Target, an invasion associated locus B family protein from Aestuariivirga: MRNAAFLMMVQVLVVAASTPLPAAAATFQVAEEEEGPECWLDFSLSRNQTLAIFSGKGNGGKRVDLLLEDKQEDGRFSKIAETFEVSFRFGDGTRQTYTGSISEYFGEPYAEADLKLLKKLSDGKAFDLVVTGIEPMHVTDTLPRAAYSQFMKCVSHR

Starting minibinder: DEIEDLKEDMEDIMDKIAKEIKKQPYSDEKREKLQKILRRMRRAKDGDEFGELMKKIMEQLSDNKEEYRPLRRLLFRLALLFQDLQEAKKKKKK

In silico complex, binder last:
Amino acid sequence: MRNAAFLMMVQVLVVAASTPLPAAAATFQVAEEEEGPECWLDFSLSRNQTLAIFSGKGNGGKRVDLLLEDKQEDGRFSKIAETFEVSFRFGDGTRQTYTGSISEYFGEPYAEADLKLLKKLSDGKAFDLVVTGIEPMHVTDTLPRAAYSQFMKCVSHR
Amino acid sequence: DEIEDLKEDMEDIMDKIAKEIKKQPYSDEKREKLQKILRRMRRAKDGDEFGELMKKIMEQLSDNKEEYRPLRRLLFRLALLFQDLQEAKKKKKK
Repeated sequence: MRNAAFLMMVQVLVVAASTPLPAAAATFQVAEEEEGPECWLDFSLSRNQTLAIFSGKGNGGKRVDLLLEDKQEDGRFSKIAETFEVSFRFGDGTRQTYTGSISEYFGEPYAEADLKLLKKLSDGKAFDLVVTGIEPMHVTDTLPRAAYSQFMKCVSHR
Repeated sequence: DEIEDLKEDMEDIMDKIAKEIKKQPYSDEKREKLQKILRRMRRAKDGDEFGELMKKIMEQLSDNKEEYRPLRRLLFRLALLFQDLQEAKKKKKK
């Protein structure tokens, strides 16, 4: 009666081999508004955490905002201190670091950054996201050139 | 002039928030709670009351963050404008 064990092993291998790898790319979205568009880039950090980059009316000049979103109740971002640093560490050894805080009013961690970060992200490379007190996160959700171009076009019209 | 521009931007965002609350398939009970808080925010007597109402509306959105994600993002923008307004008021005093 060895056929049942063989069939079980074959079924397991077939299921594992048929699982597709998820696509890993940052996504651009815009909300069109009378007073100019709102420009967003979303980097998936995990199943439950997103790095969002935002620019819209009121941001002034070359400012963008980084938002650390956590859909998990009491997830890892709930442990971020009131003041923290967020660093982007790239494979070529460069780092870009920003000071973040948790707003008393909306309770989510955010940081002010700039378009220089977007230019570096447009290299399309994976990077590590390092947040004070949190295990470093390796981000493979790279920024496609098309999404970067759409975001920058959106920024020029905000 | 900066203060007036920020107030206008805040009103515009609150209009977007009102529209988002109406558009989304929330339960009638949740929708009514959110609309009530937003009306109180529009009529807040000072920045302290506005800030407390911001906290209150964010609490209503904590039980299913993914479903409320578009609304939470609008509130994030409102909070940033409010912070800018408070800073602008400090600079104008001196």

All structures here were computed rather than measured, so every effect on binding is a prediction.

## Round 1: Asp84Glu

Asp84, in the binder's fourth helix, formed a salt bridge with the target's Arg63. Lengthening it to glutamate was predicted to diminish binding. Glu84 only grazed Arg63, and the binder's Met54 and Glu66 lost their packing against target Tyr105 and Lys71, respectively. The charge was unchanged, so the shorter side chain probably placed its carboxylate better. The starting design remained the parent.

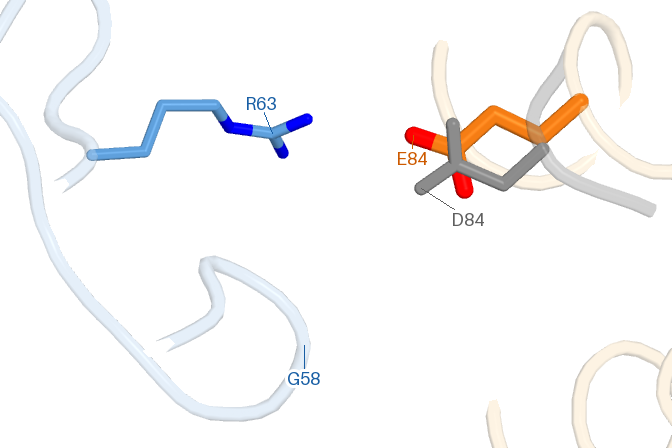
Asp84Glu beside target Gly58 and Arg63, with the old side chain in gray, the new one in orange and target residues in blue. In every panel, a dashed line is a polar contact in that particular model; some don't hold up in repeat predictions, and the text doesn't count them.

## Round 2: Gly51Pro/Arg72Lys

Gly51, in the third helix, lightly touched target Tyr105, while Arg72, in the fourth, made a salt bridge with target Glu108. Together, the substitutions were expected to hurt binding badly and were not kept. Pro51 packed against Tyr105, but Lys72 barely reached target Phe106 and Glu108. Proline can strain a helix and the salt bridge was gone, so either change could have been responsible.

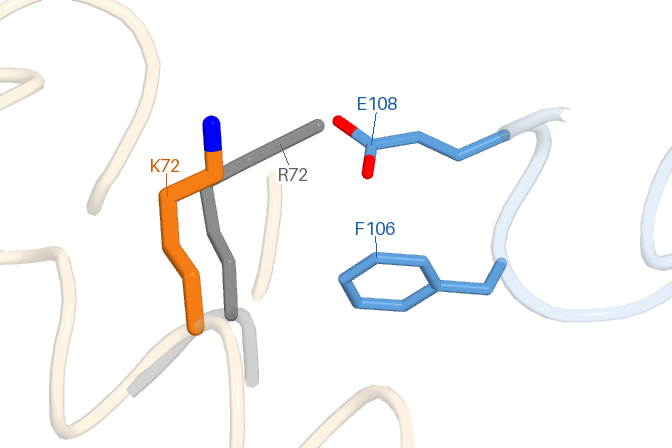
Arg72Lys with target Phe106 and Glu108.

## Round 3: Arg72Tyr

Here Arg72, the partner of target Glu108, was replaced by an aromatic residue. The change was predicted to diminish binding, and the parent stayed. Tyr72 rested against target Phe106 but gave up the salt bridge, and the added packing apparently did not make up for it.

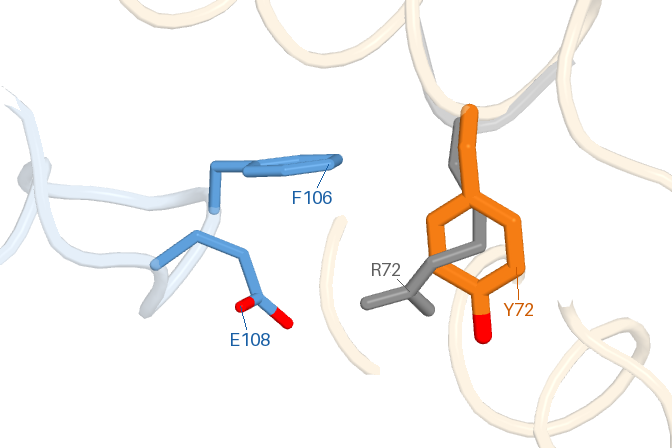
Arg72Tyr with target Phe106 and Glu108.

## Round 4: Arg72Lys

Lysine was next tried on its own in place of the arginine that paired with target Glu108. A large loss of binding was predicted, so Arg72 was retained. Lys72 formed salt bridges with target Glu69 and Glu108 and packed on Phe106, but the binder shifted its pose. Its Lys16 traded target Glu38 for Glu35, its Gln86 met target Tyr105, and its Met54 and Glu66 lost their contacts.

Positive charge alone was evidently insufficient. Since tyrosine also fared worse, arginine's reach and broad guanidinium group may be what suited this site.

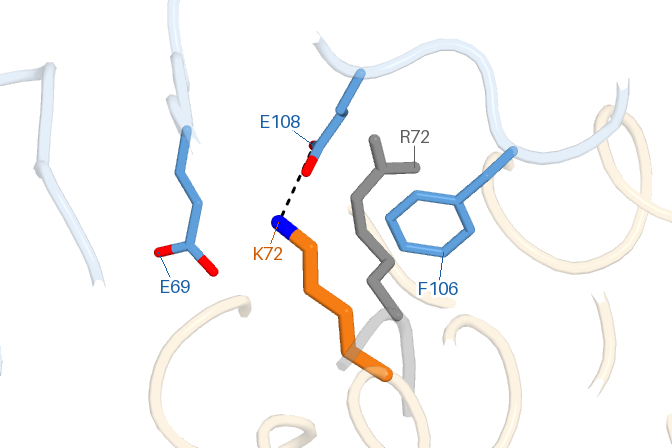
Arg72Lys with target Glu69, Phe106 and Glu108.

## Round 5: Arg69Phe/Ala79Gly

Both positions lay in the fourth helix, where Arg69 made salt bridges with target Asp42 and Glu69 and Ala79 packed against target Phe106. This pair was expected to hurt binding severely and was discarded. Phe69 found no stable partner, and Gly79 merely brushed target Tyr105. Removing a positive charge from an acidic patch and putting flexible glycine in a helix were both plausible costs, though their shares could not be separated.

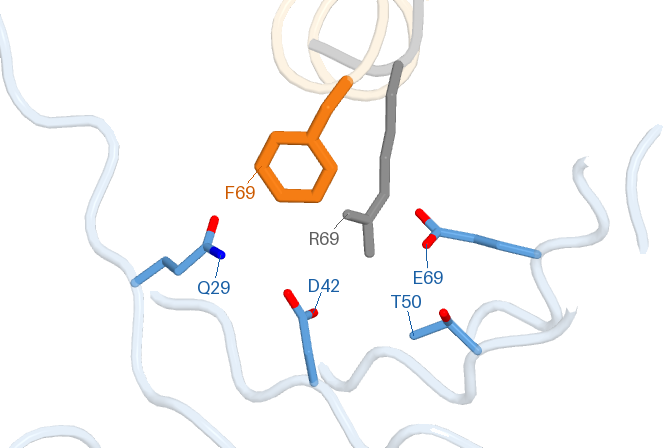
Arg69Phe with target Gln29, Asp42, Thr50 and Glu69.

## Round 6: Asp12Ser

Asp12, in the first helix, sat close to the like charge of target Glu35. Swapping it for neutral serine was predicted to diminish binding, leaving the parent unchanged. Ser12 made no lasting target contact, and the binder's Met54 came off target Tyr105. The local contacts did not explain the loss, since easing a repulsion would ordinarily help.

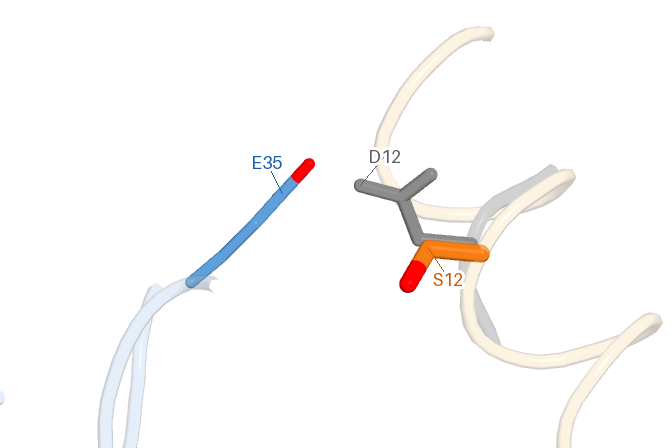
Asp12Ser with target Glu35.

## Round 7: Leu75Asn/Gln83Val

In the fourth helix, Leu75 had no steady contact with the target, whereas Gln83 hydrogen-bonded to target Ser103 and Tyr110 and packed on Tyr105. The combination was predicted to boost binding and became the new parent.

Asn75 lightly touched target Tyr105 and Phe106. Val83 kept the packing on Tyr105 without the hydrogen bonds, and the binder's Arg77 gained a salt bridge with target Glu33. A compact nonpolar group may have suited the tyrosine ring, but this round could not credit either substitution alone.

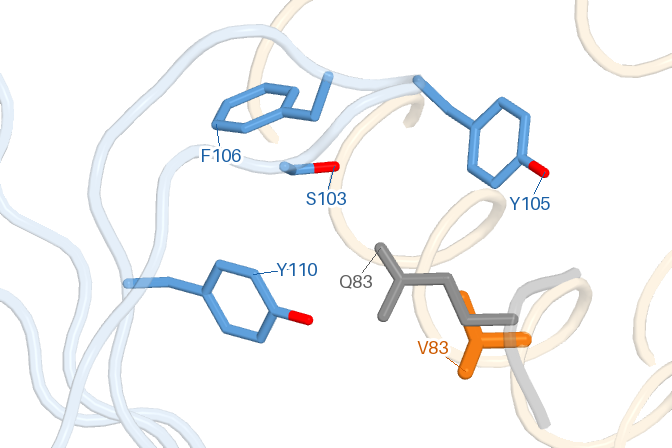
Gln83Val with target Ser103, Tyr105, Phe106 and Tyr110.

## Round 8: Lys16Thr/Arg69Met

In the parent, Lys16 of the first helix packed on target Glu33 and formed salt bridges with Glu33 and Glu35. Arg69 paired with target Asp42 and Glu69. Replacing both was expected to hurt, and neither change was carried forward.

Thr16 scarcely reached Glu33, and Met69 lay against Glu69 with no charge to offer. The binder's Lys19 picked up a salt bridge with target Glu34, while its Arg77 lost the one with Glu33. Taking positive charges away from such an acidic surface was the likely cost, although neither position was isolated.

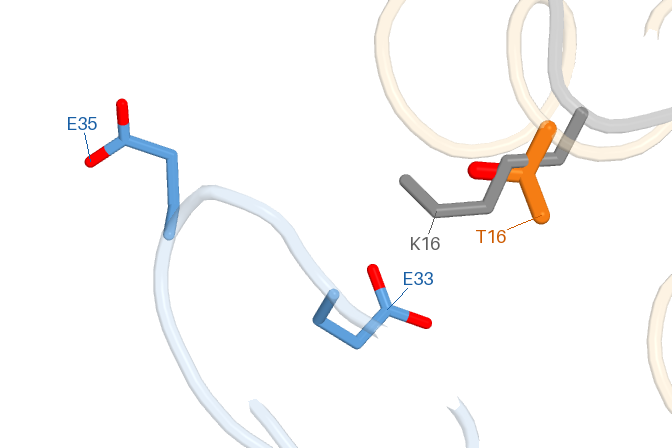
Lys16Thr with target Glu33 and Glu35.

## Round 9: Leu80Phe

Leu80, in the fourth helix, packed against Phe54, Asp65 and Tyr110 on the target's strands. Phenylalanine here was predicted to diminish binding sharply, and leucine stayed. The variant could not be placed on the target with confidence, so its contacts were unknown. A larger, rigid ring probably did not fit the space that leucine filled.

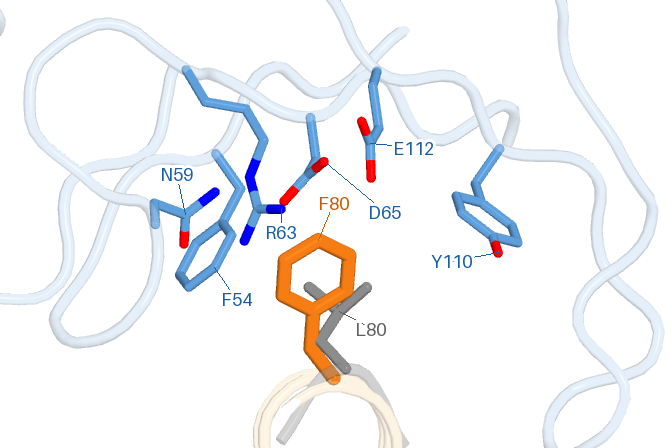
Leu80Phe with target Phe54, Asn59, Arg63, Asp65, Tyr110 and Glu112.

## Round 10: Leu74Ser

Leu74, also in the fourth helix, made no consistent contact with the target. Changing it to serine was expected to help binding, and this variant took over as the parent. Ser74 had no steady partner either, so direct contacts did not account for the gain. A small polar residue may simply have been easier to accommodate near the charged interface.

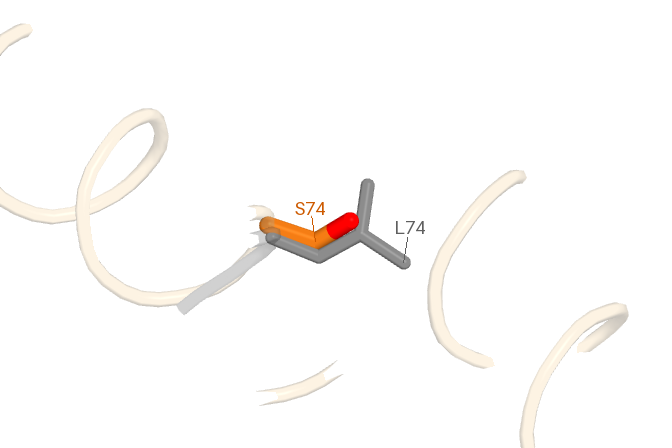
Leu74Ser, with no target residue close enough to be drawn.

## Round 11: Glu66Arg/Leu80Tyr

Glu66, in the loop before the fourth helix, packed against target Lys71 and formed a salt bridge with it. Leu80 still sat on target Phe54, Asp65 and Tyr110. The double substitution was predicted to diminish binding greatly and was dropped.

No reliable bound arrangement emerged. Tyrosine may have crowded the site as phenylalanine seemed to, while Arg66 would have brought a positive charge toward Lys71. The effect of that charge reversal alone remained unknown.

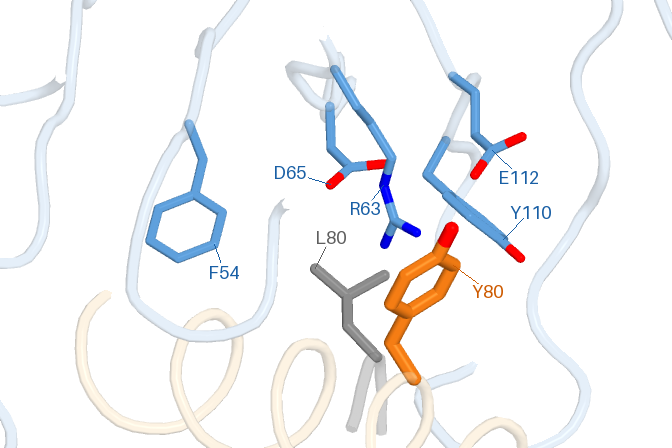
Leu80Tyr, laid onto the parent's pose, with target Phe54, Arg63, Asp65, Tyr110 and Glu112.

## Round 12: Asn75Leu

Asn75 had no stable target contact in the current parent, and this substitution restored the starting leucine. It was expected to hurt binding considerably, so asparagine was kept.

Leu75 packed on target Phe106, and the binder's Phe50 and Val83 gained contacts with target Tyr105 and Glu104, respectively. However, the binder's Lys55 lost its packing on both of those residues and its salt bridge with Glu104. Leucine may have altered how the third and fourth helices met this target loop. The result suggested that Asn75 had contributed in round 7, although the parent now also carried Ser74.

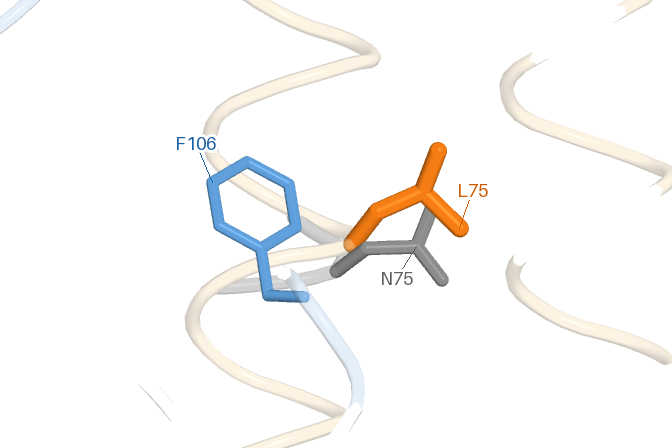
Asn75Leu with target Phe106.

## Round 13: Arg73Val

Arg73, in the fourth helix, lay against target Trp40 and made salt bridges with Asp42 and Glu69. With valine in its place, binding was predicted to diminish steeply, and the parent was retained. The modeling found no trustworthy pose. Short, uncharged valine presumably could neither cover the tryptophan ring nor pair with the acids beside it.

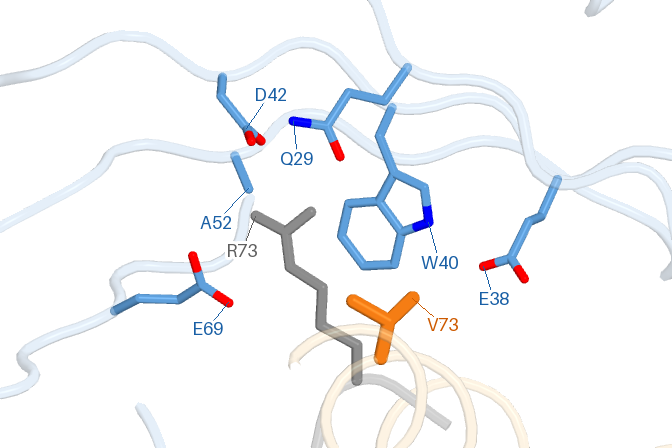
Arg73Val, laid onto the parent's pose, with target Gln29, Glu38, Trp40, Asp42, Ala52 and Glu69.

## Round 14: Arg77His

Arg77, one helical turn further on, formed salt bridges with target Glu35 and Glu38 and packed on Glu38 and Phe54. Histidine was predicted to boost binding and was adopted into the parent.

His77 hydrogen-bonded to target Glu38 and the backbone of Lys57, while packing against Glu38, Phe54, Gly56 and Lys57. The binder's Lys16 gained a hydrogen bond to the backbone of target Ala31 and packing on Glu38. Its Lys19 paired with target Glu35, though its Glu66 lost the salt bridge with target Lys71. The compact ring seemingly fitted this spot more closely, leaving the lysines to serve the nearby acids.

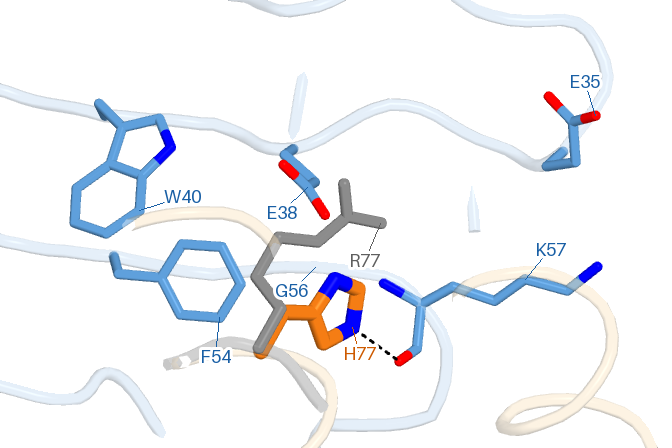
Arg77His with target Glu35, Glu38, Trp40, Phe54, Gly56 and Lys57.

## Round 15: Lys16Ala

Lys16 now hydrogen-bonded to the backbone of target Ala31, packed on Glu33 and Glu38, and made a salt bridge with Glu38. Trimming it to alanine was expected to hurt binding heavily, and lysine stayed. The variant had no dependable pose. Consistent with round 8, a long, positively charged side chain appeared necessary to anchor the first helix here.

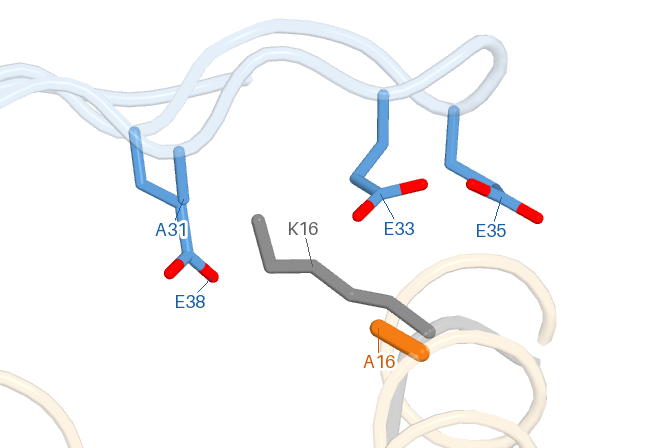
Lys16Ala, laid onto the parent's pose, with target Ala31, Glu33, Glu35 and Glu38.

## The resulting design

The best design came from round 14 and carried Leu74Ser/Leu75Asn/Arg77His/Gln83Val. It was predicted to bind far better than the starting design, with a confidently modeled interface in which Ser74 now also hydrogen-bonded to target Glu38.

Final sequence: DEIEDLKEDMEDIMDKIAKEIKKQPYSDEKREKLQKILRRMRRAKDGDEFGELMKKIMEQLSDNKEEYRPLRRSNFHLALLFVDLQEAKKKKKK

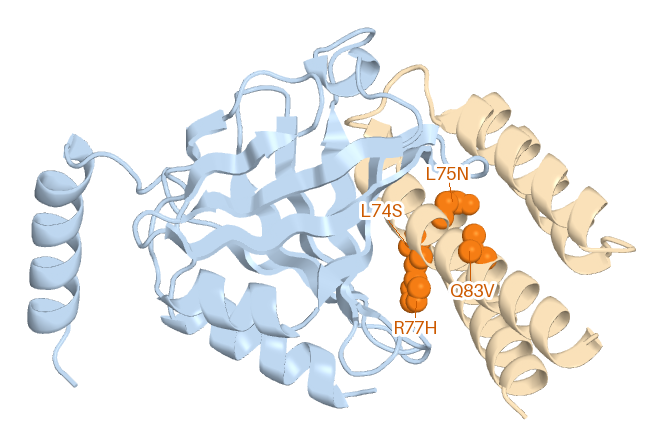
The whole final complex, with the target in pale blue, the binder in pale orange and the side chains that differ from the start as orange spheres.

## What this target wants

The predictions favored long, positive side chains facing the target's acids: Lys16 at Glu38, Arg72 at Glu108, and Arg73 across Trp40 toward Asp42 and Glu69. Arg69 shared that last patch, though it was only changed in combination. Short, acidic Asp84 suited target Arg63.

Among these charges lay an aromatic surface, where the binder's Leu80 and the untested Phe76 packed against target Phe54 and Tyr110. The binder's Met54, Met58, Ala79, Phe82 and Val83 covered target Tyr105 and Phe106. Histidine was preferred at binder position 77, where it combined packing with hydrogen bonds, and small polar residues outperformed leucine at 74 and 75.

The models argued against aromatic rings at binder position 80, short neutral residues at 16 or 73, and serine at 12. Even conservative swaps, lysine at 72 and glutamate at 84, were predicted to weaken binding, so a side chain's shape and reach appeared to matter alongside its charge.